# Designing a minibinder for PrdX deacylase domain-containing protein 1

Target, from Euacanthomorphacea (possibly one domain of the protein): MSEDLRAELEKYLQSLNIQTTCVEHPPVFTVEEMMPHLQDVSGAVTKNLFLKDKKKKGLWLVSARHDRQVNLSDLAKKLGVGSGNLRFADEATMLEKLKVGQGCATALALLFDRDQSVKFVLDRDLVEGGHEMVCFHPMTNAATMGLRPDDLLRFLKETGHEPVLESFTSD

Starting minibinder, 83 residues: QSVLERLQDAMMRFTLKYYKGESVDNEFEELKAYIEEAERLGDKKSLRDMYFDLWQALENITNPKNSEKLRELMRLVERALAN

Backbone model:
């Protein structure tokens, strides 16, 4: 099933004339596992967190540079979510909204959030930091796909997911 | 407040203390107790939800030396689910 969704994603990107690169690797479930496979990749590698606002039932996807330690309390304040209310969302919700499960969270899955119910936070560095490519899983954690930052922004606009740009620190 | 919500509160305190370099021993024991209670009750749904939440927290950690306690909690959930 992830192969069908990856093919749909690739077809959509081609329809927007978005050029991509792709590295195939064994399935990875953490940044620690992922990075050895990407030593030769010349782009910003991302981590992707799927979150909920437990009080207002809002859903957020966060894409940040892989070396960011995302502090959910600090992020909640920046997003106007009550302190302590920003939490990891459950797998059933991720499968329903983004069609992916454990280890496969990705900004590219926003294609499948057809009703635009997932709000998106994007690390400002990924698009303003001068990177030639930004890298995401393409609906599977057995591959890493790169695309240009401007093409990512166009993809987000075309899918109806204008990002909230936030600044993160690496600690 | 549900068991999962209490677990997520403990996870929040765990990660905040971890980032500050503070001891997380209390939060580790609290999380372990939630796992043991869910196992005792046969609550497989809560165990699967806990596993996914622990895994997402592990995915957010960039320094592998600080992941050992999360990995131990994940192994405890895996064992509880196998029963």
């Amino acid at each position: 099933m992830s192969e069908d969704l990856r093919a749909e994603l690739e077809k959509y990107l081609q329809s927007l004339n978005i050029q991509t690169t792709c590295v195939e690797h064994p399935p990875v479930f953490t940044v620690e596992e992922m990075m050895p496979h990407l030593q030769d990749v010349s782009g910003a590698v991302t981590k992707n967190l799927f979150l909920k606002d437990k009080k207002k039932k809002g859903l957020w996807l966060v894409s940040a540079r892989h070396d960011r330690q995302v502090n959910l309390s600090d992020l909640a304040k920046k997003l106007g979510v009550g302190s302590g209310n920003l939490r990891f969302a459950d797998e059933a919700t991720m499968l329903e909204k983004l069609k992916v499960g454990q280890g496969c969270a990705t900004a590219l899955a926003l294609l499948f959030d057809r009703d635009q119910s997932v709000k998106f936070v994007l690390d400002r560095d990924l698009v303003e930091g001068g990177h030639e490519m930004v890298c995401f899983h393409p609906m599977t954690n057995a591959a890493t796909m790169g695309l240009r930052p401007d093409d990512l922004l166009r993809f987000l606009k075309e899918t109806g997911h204008e990002p909230v740009l936030e600044s993160f620190t690496s600690d | 407040q549900s068991v999962l919500e209490r677990l997520q509160d403990a996870m929040m305190r765990f990660t905040l203390k971890y980032y500050k370099g503070e001891s997380v021993d209390n939060e580790f024991e609290e999380l372990k107790a939630y796992i043991e209670e869910a196992e005792r009750l046969g609550d497989k749904k809560s165990l699967r939800d806990m596993y996914f939440d622990l895994w997402q927290a592990l995915e957010n950690i960039t320094n592998p030396k600080n992941s050992e306690k999360l990995r131990e909690l994940m192994r405890l959930v895996e064992r509880a689910l196998a029963n």

The target's site centers on strands carrying Lys47, Leu49, Phe50, Arg87 and Phe88, bordered by loops and helices. The binder lays its third helix across this surface, while its first helix faces the target's Lys54, Gln69 and Arg87, and its fourth reaches the target's Glu32.

All structures and binding outcomes here are computational estimates, and none has been measured. Each design is compared with the template, the best design up to that point.

## 1. What does Leu58→Asn do?

It gives a much poorer predicted binder. Leu58, in the binder's third helix, rests against the target's Thr30, and with asparagine the binder cannot be placed reliably. A polar amide probably cannot replace leucine's nonpolar contact.

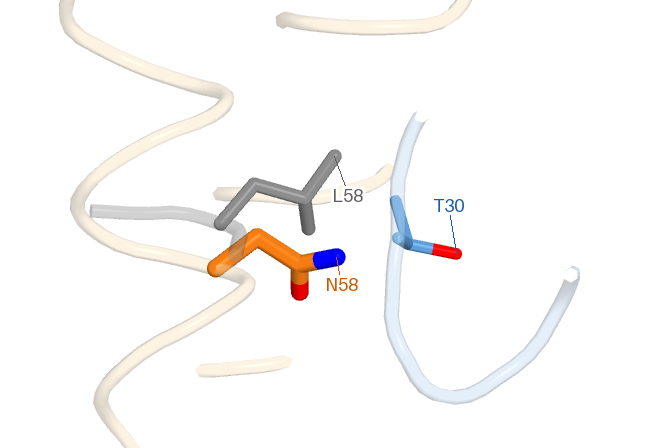
Leu58→Asn is shown with the old side chain in gray, the new one in orange and the target's Thr30 in blue. Here and below, any dashes link polar atoms that lie close in one sampled model; the description keeps to bonds found in a majority of the models.

## 2. How does Gln8→Tyr fare?

This substitution is expected to reduce affinity sharply. Gln8, in the binder's first helix, only grazes the target's Lys52 and Arg87, yet tyrosine leaves no dependable model of the complex. Such light contacts do not explain the loss.

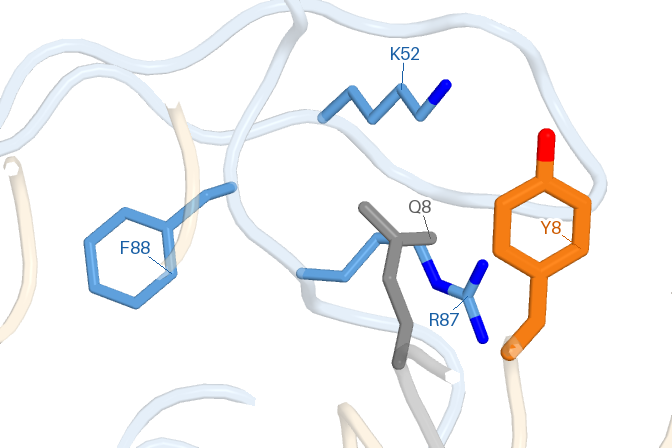
Gln8→Tyr is shown with the target's Lys52, Arg87 and Phe88.

## 3. What follows from Asp9→Asn?

The design is expected to be a much weaker binder. From the first helix, Asp9 forms salt bridges with the target's Lys54 and Arg87. Asparagine has a similar shape but no charge, and the binder's placement becomes uncertain, suggesting that the charge matters.

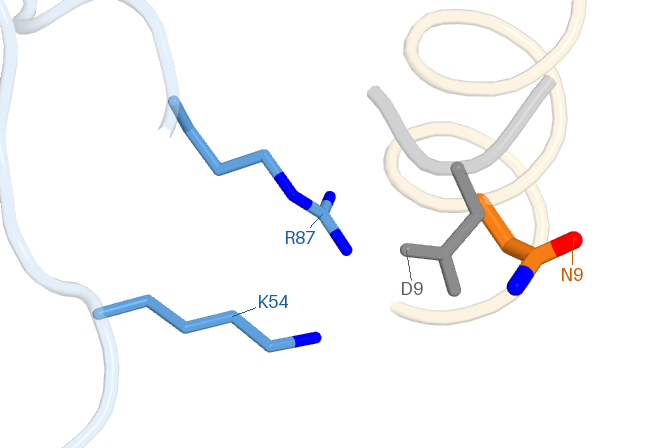
Asp9→Asn is overlaid on the template's pose beside the target's Lys54 and Arg87.

## 4. What is the effect of Thr62→Val?

The result is a far poorer predicted binder. Thr62, in the loop after the binder's third helix, lies against the target's Asp67 and Arg68. Valine trades its hydroxyl for a methyl group and yields no convincing complex, perhaps because these surroundings favor a small polar residue.

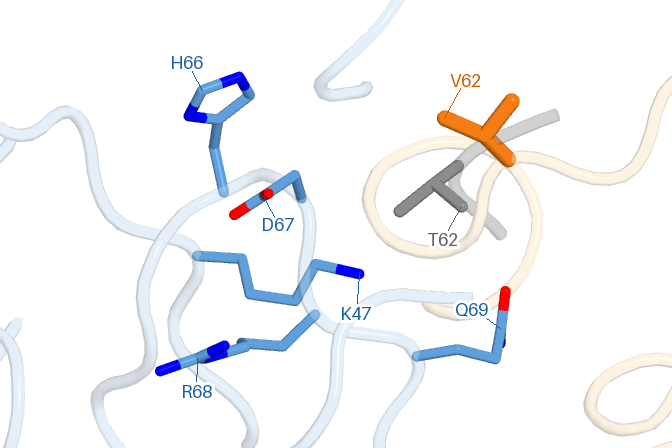
Thr62→Val is overlaid on the template's pose near the target's Asp67, Arg68 and Gln69.

## 5. What happens with Met12→Tyr?

This design is a better predicted binder and becomes the template. Met12, in the binder's first helix, contacts the target's Arg87, and tyrosine keeps that contact while also reaching Gly84. The broad ring may cover this patch more fully, outweighing the loss of hydrogen bonds from binder Trp55 to the target's Phe29 backbone and from binder Asn60's side chain to the target's Lys47.

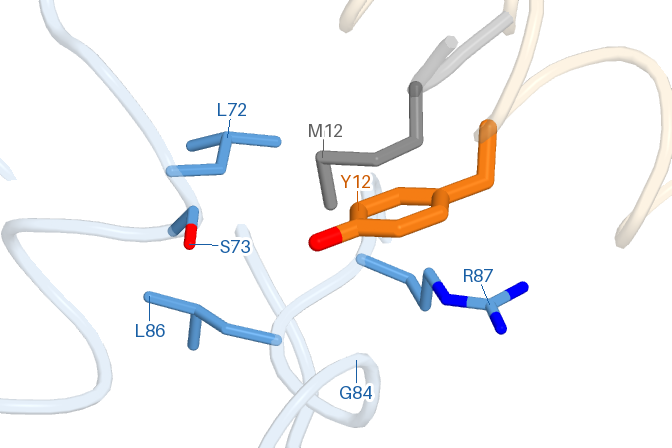
Met12→Tyr is shown with the target's Leu72, Gly84 and Arg87.

## 6. How does Gln56→Tyr compare?

It is expected to reduce affinity greatly. Gln56, in the binder's third helix, lies against the target's Phe88 and hydrogen-bonds to the backbone of Phe50 and Ala89. Tyrosine contacts the target's Leu49, Phe50 and Phe88 and keeps the Phe50 bond, but loses the one to Ala89. Binder Ala57 and Asn60 also lose contacts, so the ring may unsettle its neighbors.

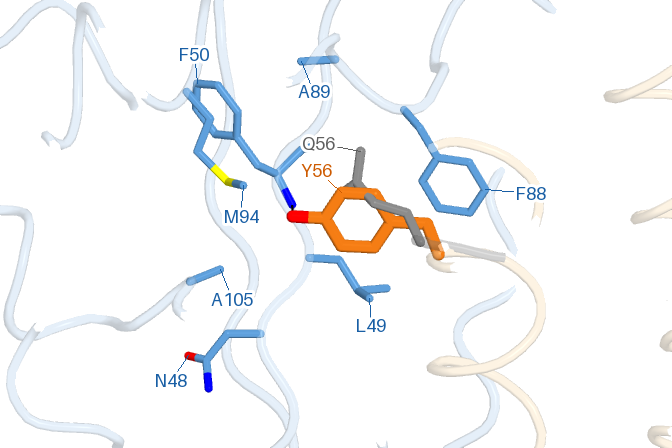
Gln56→Tyr is shown among the target's Leu49, Phe50, Phe88 and Ala89.

## 7. What about Gln56→Lys?

A much weaker binder is expected, and no reliable bound arrangement emerges. Glutamine's amide can both donate and accept hydrogen bonds at the target's Phe50 and Ala89 backbone. Lysine can only donate, and its charge may be costly to bury.

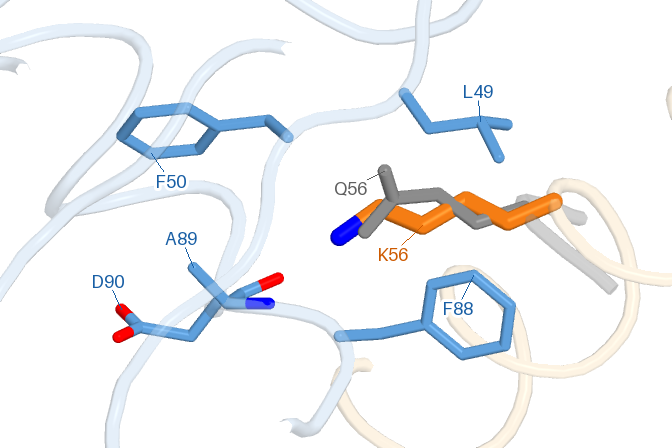
Gln56→Lys is overlaid on the template's pose near the target's Phe50, Phe88 and Ala89.

## 8. What does Phe52→Tyr change?

It makes a much poorer predicted binder. Either ring, projecting from the third helix, meets the target's Asp90, Glu91, Met94 and Gln102. Binder Trp55 regains its bond to the target's Phe29, while binder Asn60 loses a backbone hydrogen bond to the target's Gln69. The added hydroxyl may fit badly, but these contacts do not explain so large a drop.

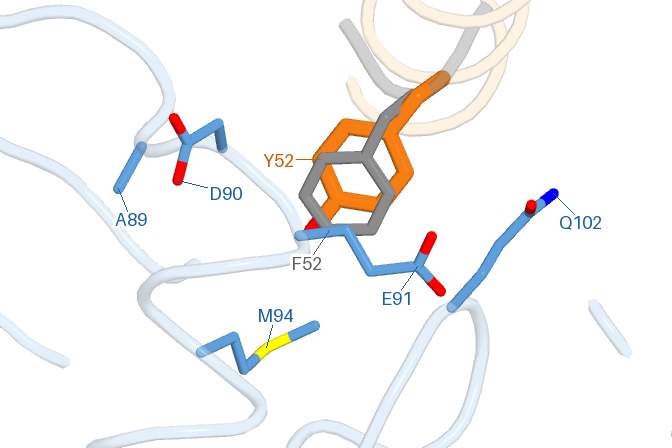
Phe52→Tyr is shown with the target's Asp90, Glu91, Met94 and Gln102.

## 9. How does Gln56→Val turn out?

Valine is expected to reduce affinity severely and leaves the bound position unresolved. Its short, nonpolar side chain cannot reproduce glutamine's hydrogen bonds to the target's Phe50 and Ala89, which is the likely cause.

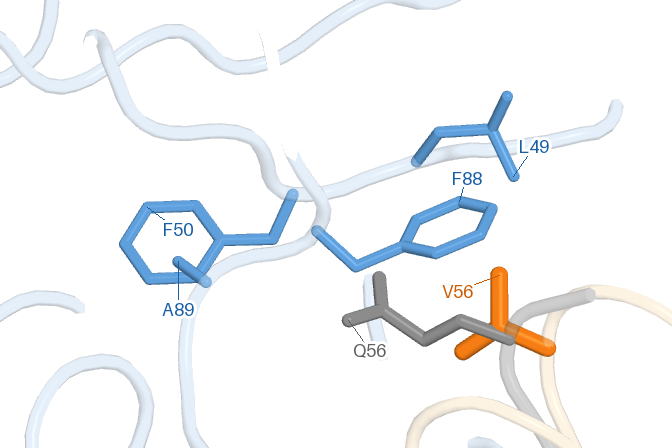
Gln56→Val is overlaid on the template's pose beside the target's Phe50, Phe88 and Ala89.

## 10. Where does Tyr12→Gln lead?

It leads to a poorer predicted binder, so Tyr12 stays. Glutamine reaches the same target residues, Gly84 and Arg87. Since both methionine and glutamine trail tyrosine, a flat ring may suit this patch better than a flexible chain.

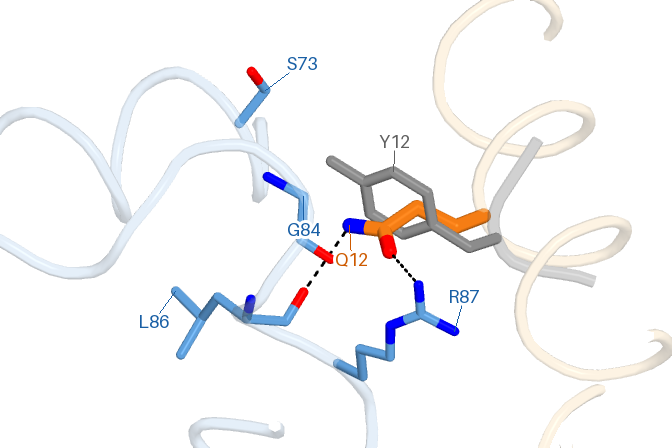
Tyr12→Gln is shown with the target's Ser73, Gly84 and Arg87.

## 11. What comes of Ile61→Asn?

The design is expected to be a much stronger binder, and Asn61 joins Tyr12 in the template. Ile61, in the loop after the third helix, only brushes the target's Lys47 and Gln69, and asparagine just brushes Gln69.

Elsewhere, binder Tyr18, Tyr19 and Tyr51 gain contacts with the target's Gln69, Asn71 and Gln102, respectively. Binder Asn60 loses its backbone bond to the target's Gln69, and binder Thr62 and Pro64 lose contacts with the target's Arg68 and Glu32. Asparagine often suits the turn at a helix's end and may let the binder settle differently, though its own contacts do not explain the gain.

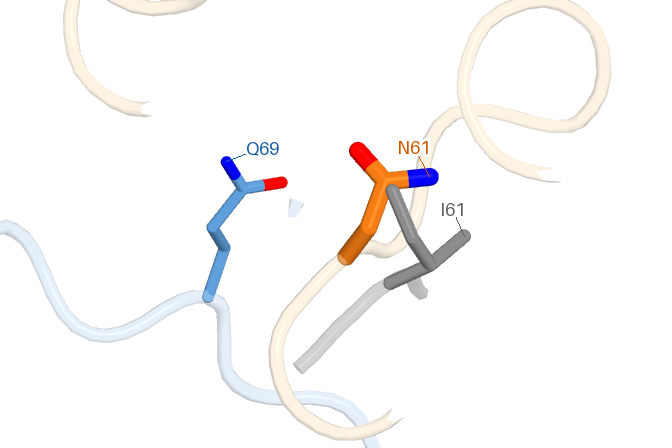
Ile61→Asn is shown beside the target's Gln69.

## 12. What does Asn63→Gln do?

It is expected to reduce affinity. Both versions of this binder loop residue skim the target's Gln69, and glutamine also skims Asp171. Binder Asp49 now sits near the target's Asp90, so repulsion between like charges may contribute.

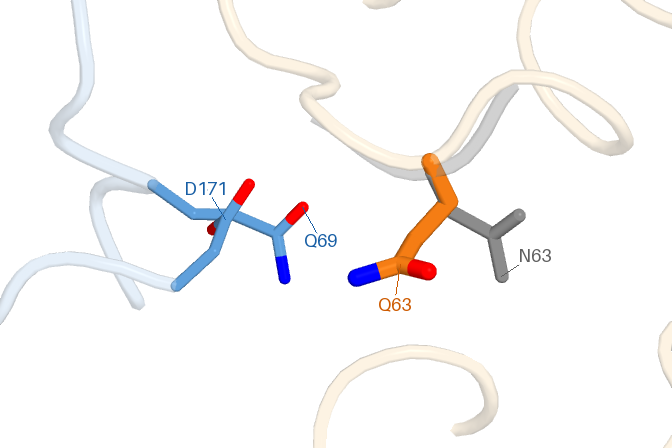
Asn63→Gln is shown with the target's Gln69 and Asp171.

## 13. How does Tyr51→Leu fare?

Predicted affinity is about the same, and the template keeps Tyr51. This third-helix tyrosine leans on the target's Gln102, whereas leucine finds no lasting partner. Binder Tyr18 and Tyr19 also lose contacts, Trp55 loses its hydrogen bond, and Asp49 approaches the target's Asp90. Together these shifts seem to cost little, which cautions against blaming that charge pair alone in other designs.

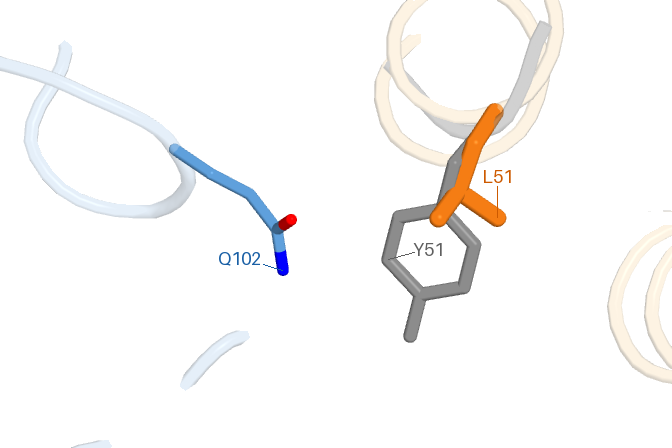
Tyr51→Leu is shown beside the target's Gln102.

## 14. What is the effect of Thr62→Gln?

A weaker binder is expected. In this template, Thr62 hydrogen-bonds to the target's Gln69 through both backbone and side chain, while glutamine makes only a glancing contact with the target's Glu32. Binder Gln8 and Glu59 gain contacts, but Asp9 loses its salt bridge to the target's Lys54. Taken with the valine result, this suggests a preference for threonine's short, hydroxyl-bearing side chain.

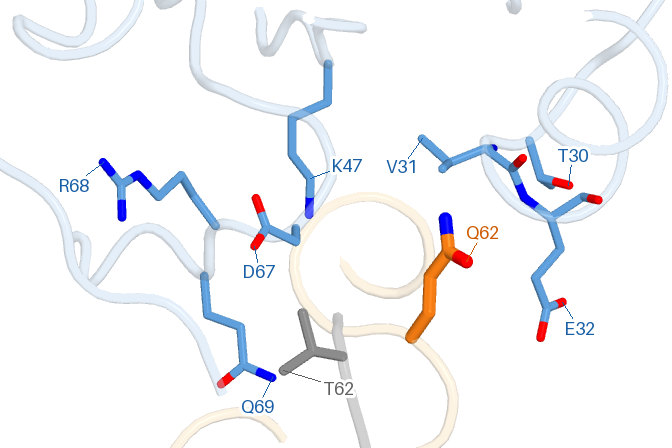
Thr62→Gln is shown among the target's Glu32, Asp67, Arg68 and Gln69.

## 15. What happens with Gln8→Phe?

The design is a far poorer predicted binder. Both side chains lie at the fringe of the target's Arg87, so the contacts offer no explanation. Tyrosine fares similarly, suggesting that this position tolerates aromatic rings poorly.

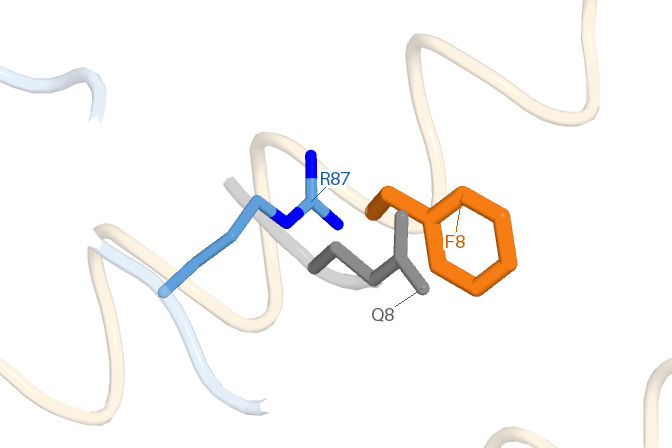
Gln8→Phe is shown beside the target's Arg87.

## 16. How does Asn60→Leu compare?

This substitution is expected to reduce affinity. Asn60, at the end of the binder's third helix, touches the target's Leu49 and Val70, and its side chain hydrogen-bonds to Val70's backbone. Leucine adds contacts with the target's Leu72 and Phe88 but can hydrogen-bond only through its backbone, and binder Tyr18 and Thr62 each lose an interaction with the target's Gln69. The extra nonpolar contact apparently does not repay these losses.

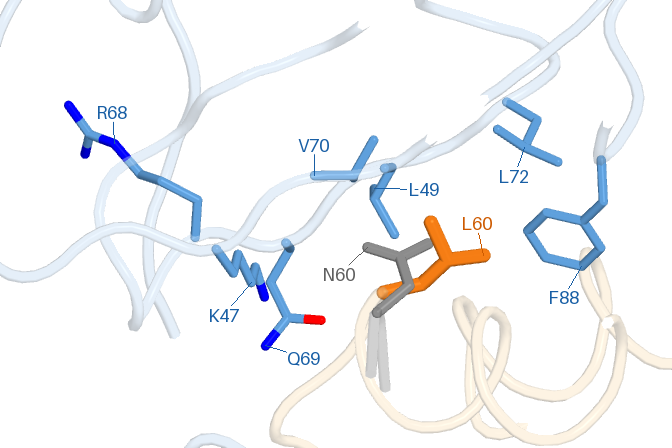
Asn60→Leu is shown among the target's Leu49, Val70, Leu72 and Phe88.

## 17. What follows from Gln56→Leu?

The design is expected to be a much weaker binder, with no trustworthy placement on the target. Leucine is close to glutamine in size but lacks the amide that bonds to the target's Phe50 and Ala89. As with tyrosine, lysine and valine, losing that paired bonding is the likely cause.

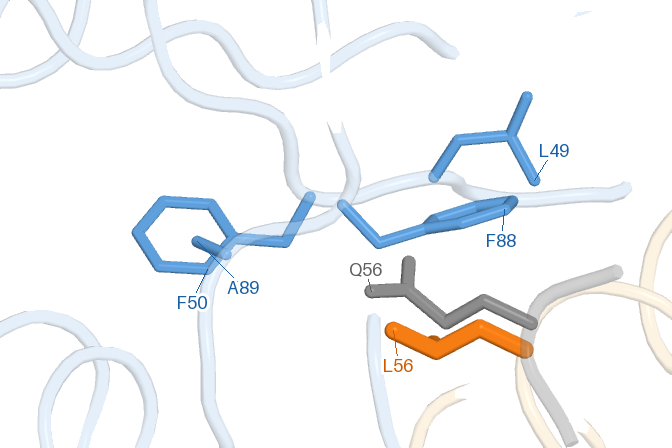
Gln56→Leu is shown with the target's Leu49, Phe50, Phe88 and Ala89.

## 18. What does Tyr18→Ala change?

It is expected to enhance affinity, and Ala18 is kept. Tyr18, in the binder's first helix, lies against the target's Gln69 and Asp171. Alanine scarcely reaches Gln69, and binder Thr62 loses its backbone bond to that residue. Removing the ring may ease crowding, but the contacts alone do not explain the improvement.

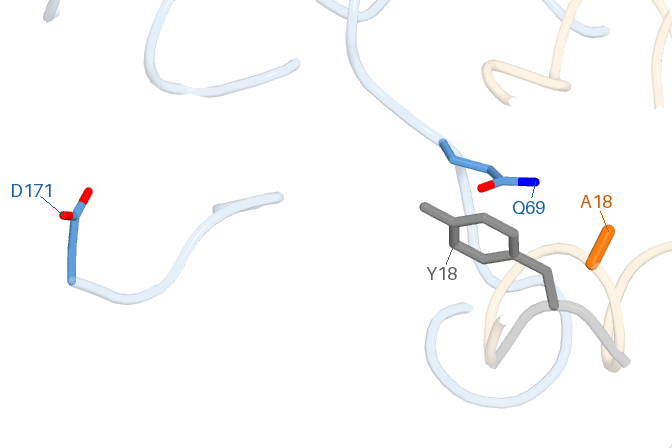
Tyr18→Ala is shown with the target's Gln69 and Asp171.

## Which design comes out best?

Met12→Tyr/Tyr18→Ala/Ile61→Asn ranks highest and is a much better predicted binder than the starting design.

Its sequence: QSVLERLQDAMYRFTLKAYKGESVDNEFEELKAYIEEAERLGDKKSLRDMYFDLWQALENNTNPKNSEKLRELMRLVERALAN

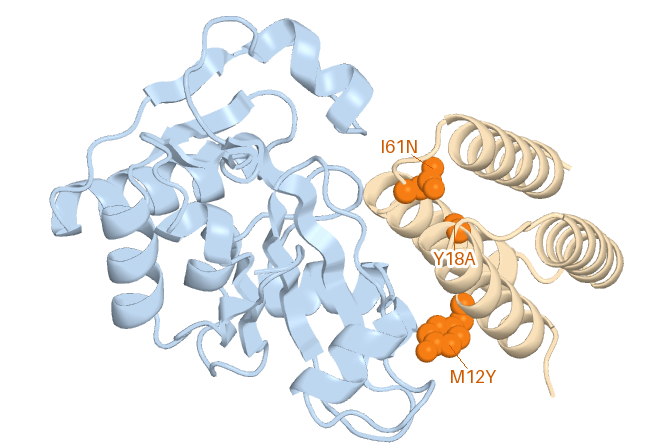
The final complex is shown with the target in pale blue, the binder in pale orange and the substituted side chains as orange spheres.

## What does this target want from a binder?

The predictions favor a third helix that hydrogen-bonds to the target's backbone through amide side chains: Gln56 to the target's Phe50 and Ala89, and Asn60 to its Val70. Nonpolar contacts flank them, with binder Phe52 against the target's Met94 and its neighbors, and binder Leu58 against the target's Thr30.

On the first helix, they favor a negative charge at position 9, facing the target's Lys54 and Arg87, and tyrosine at position 12, over the target's Gly84 and Arg87. Near the target's Gln69, the preferred binder residues are compact: Ala18, Asn61 and Thr62. Position 51 accepts either tyrosine or leucine.

The predictions disfavor replacing the binder's Gln56, neutralizing Asp9, adding a hydroxyl to Phe52, putting asparagine at position 58, lengthening Asn63 or placing an aromatic ring at position 8. They also warn against trading hydrogen bonds for extra nonpolar contact, since Tyr56 and Leu60 each lie against more of the target yet give poorer predicted binders.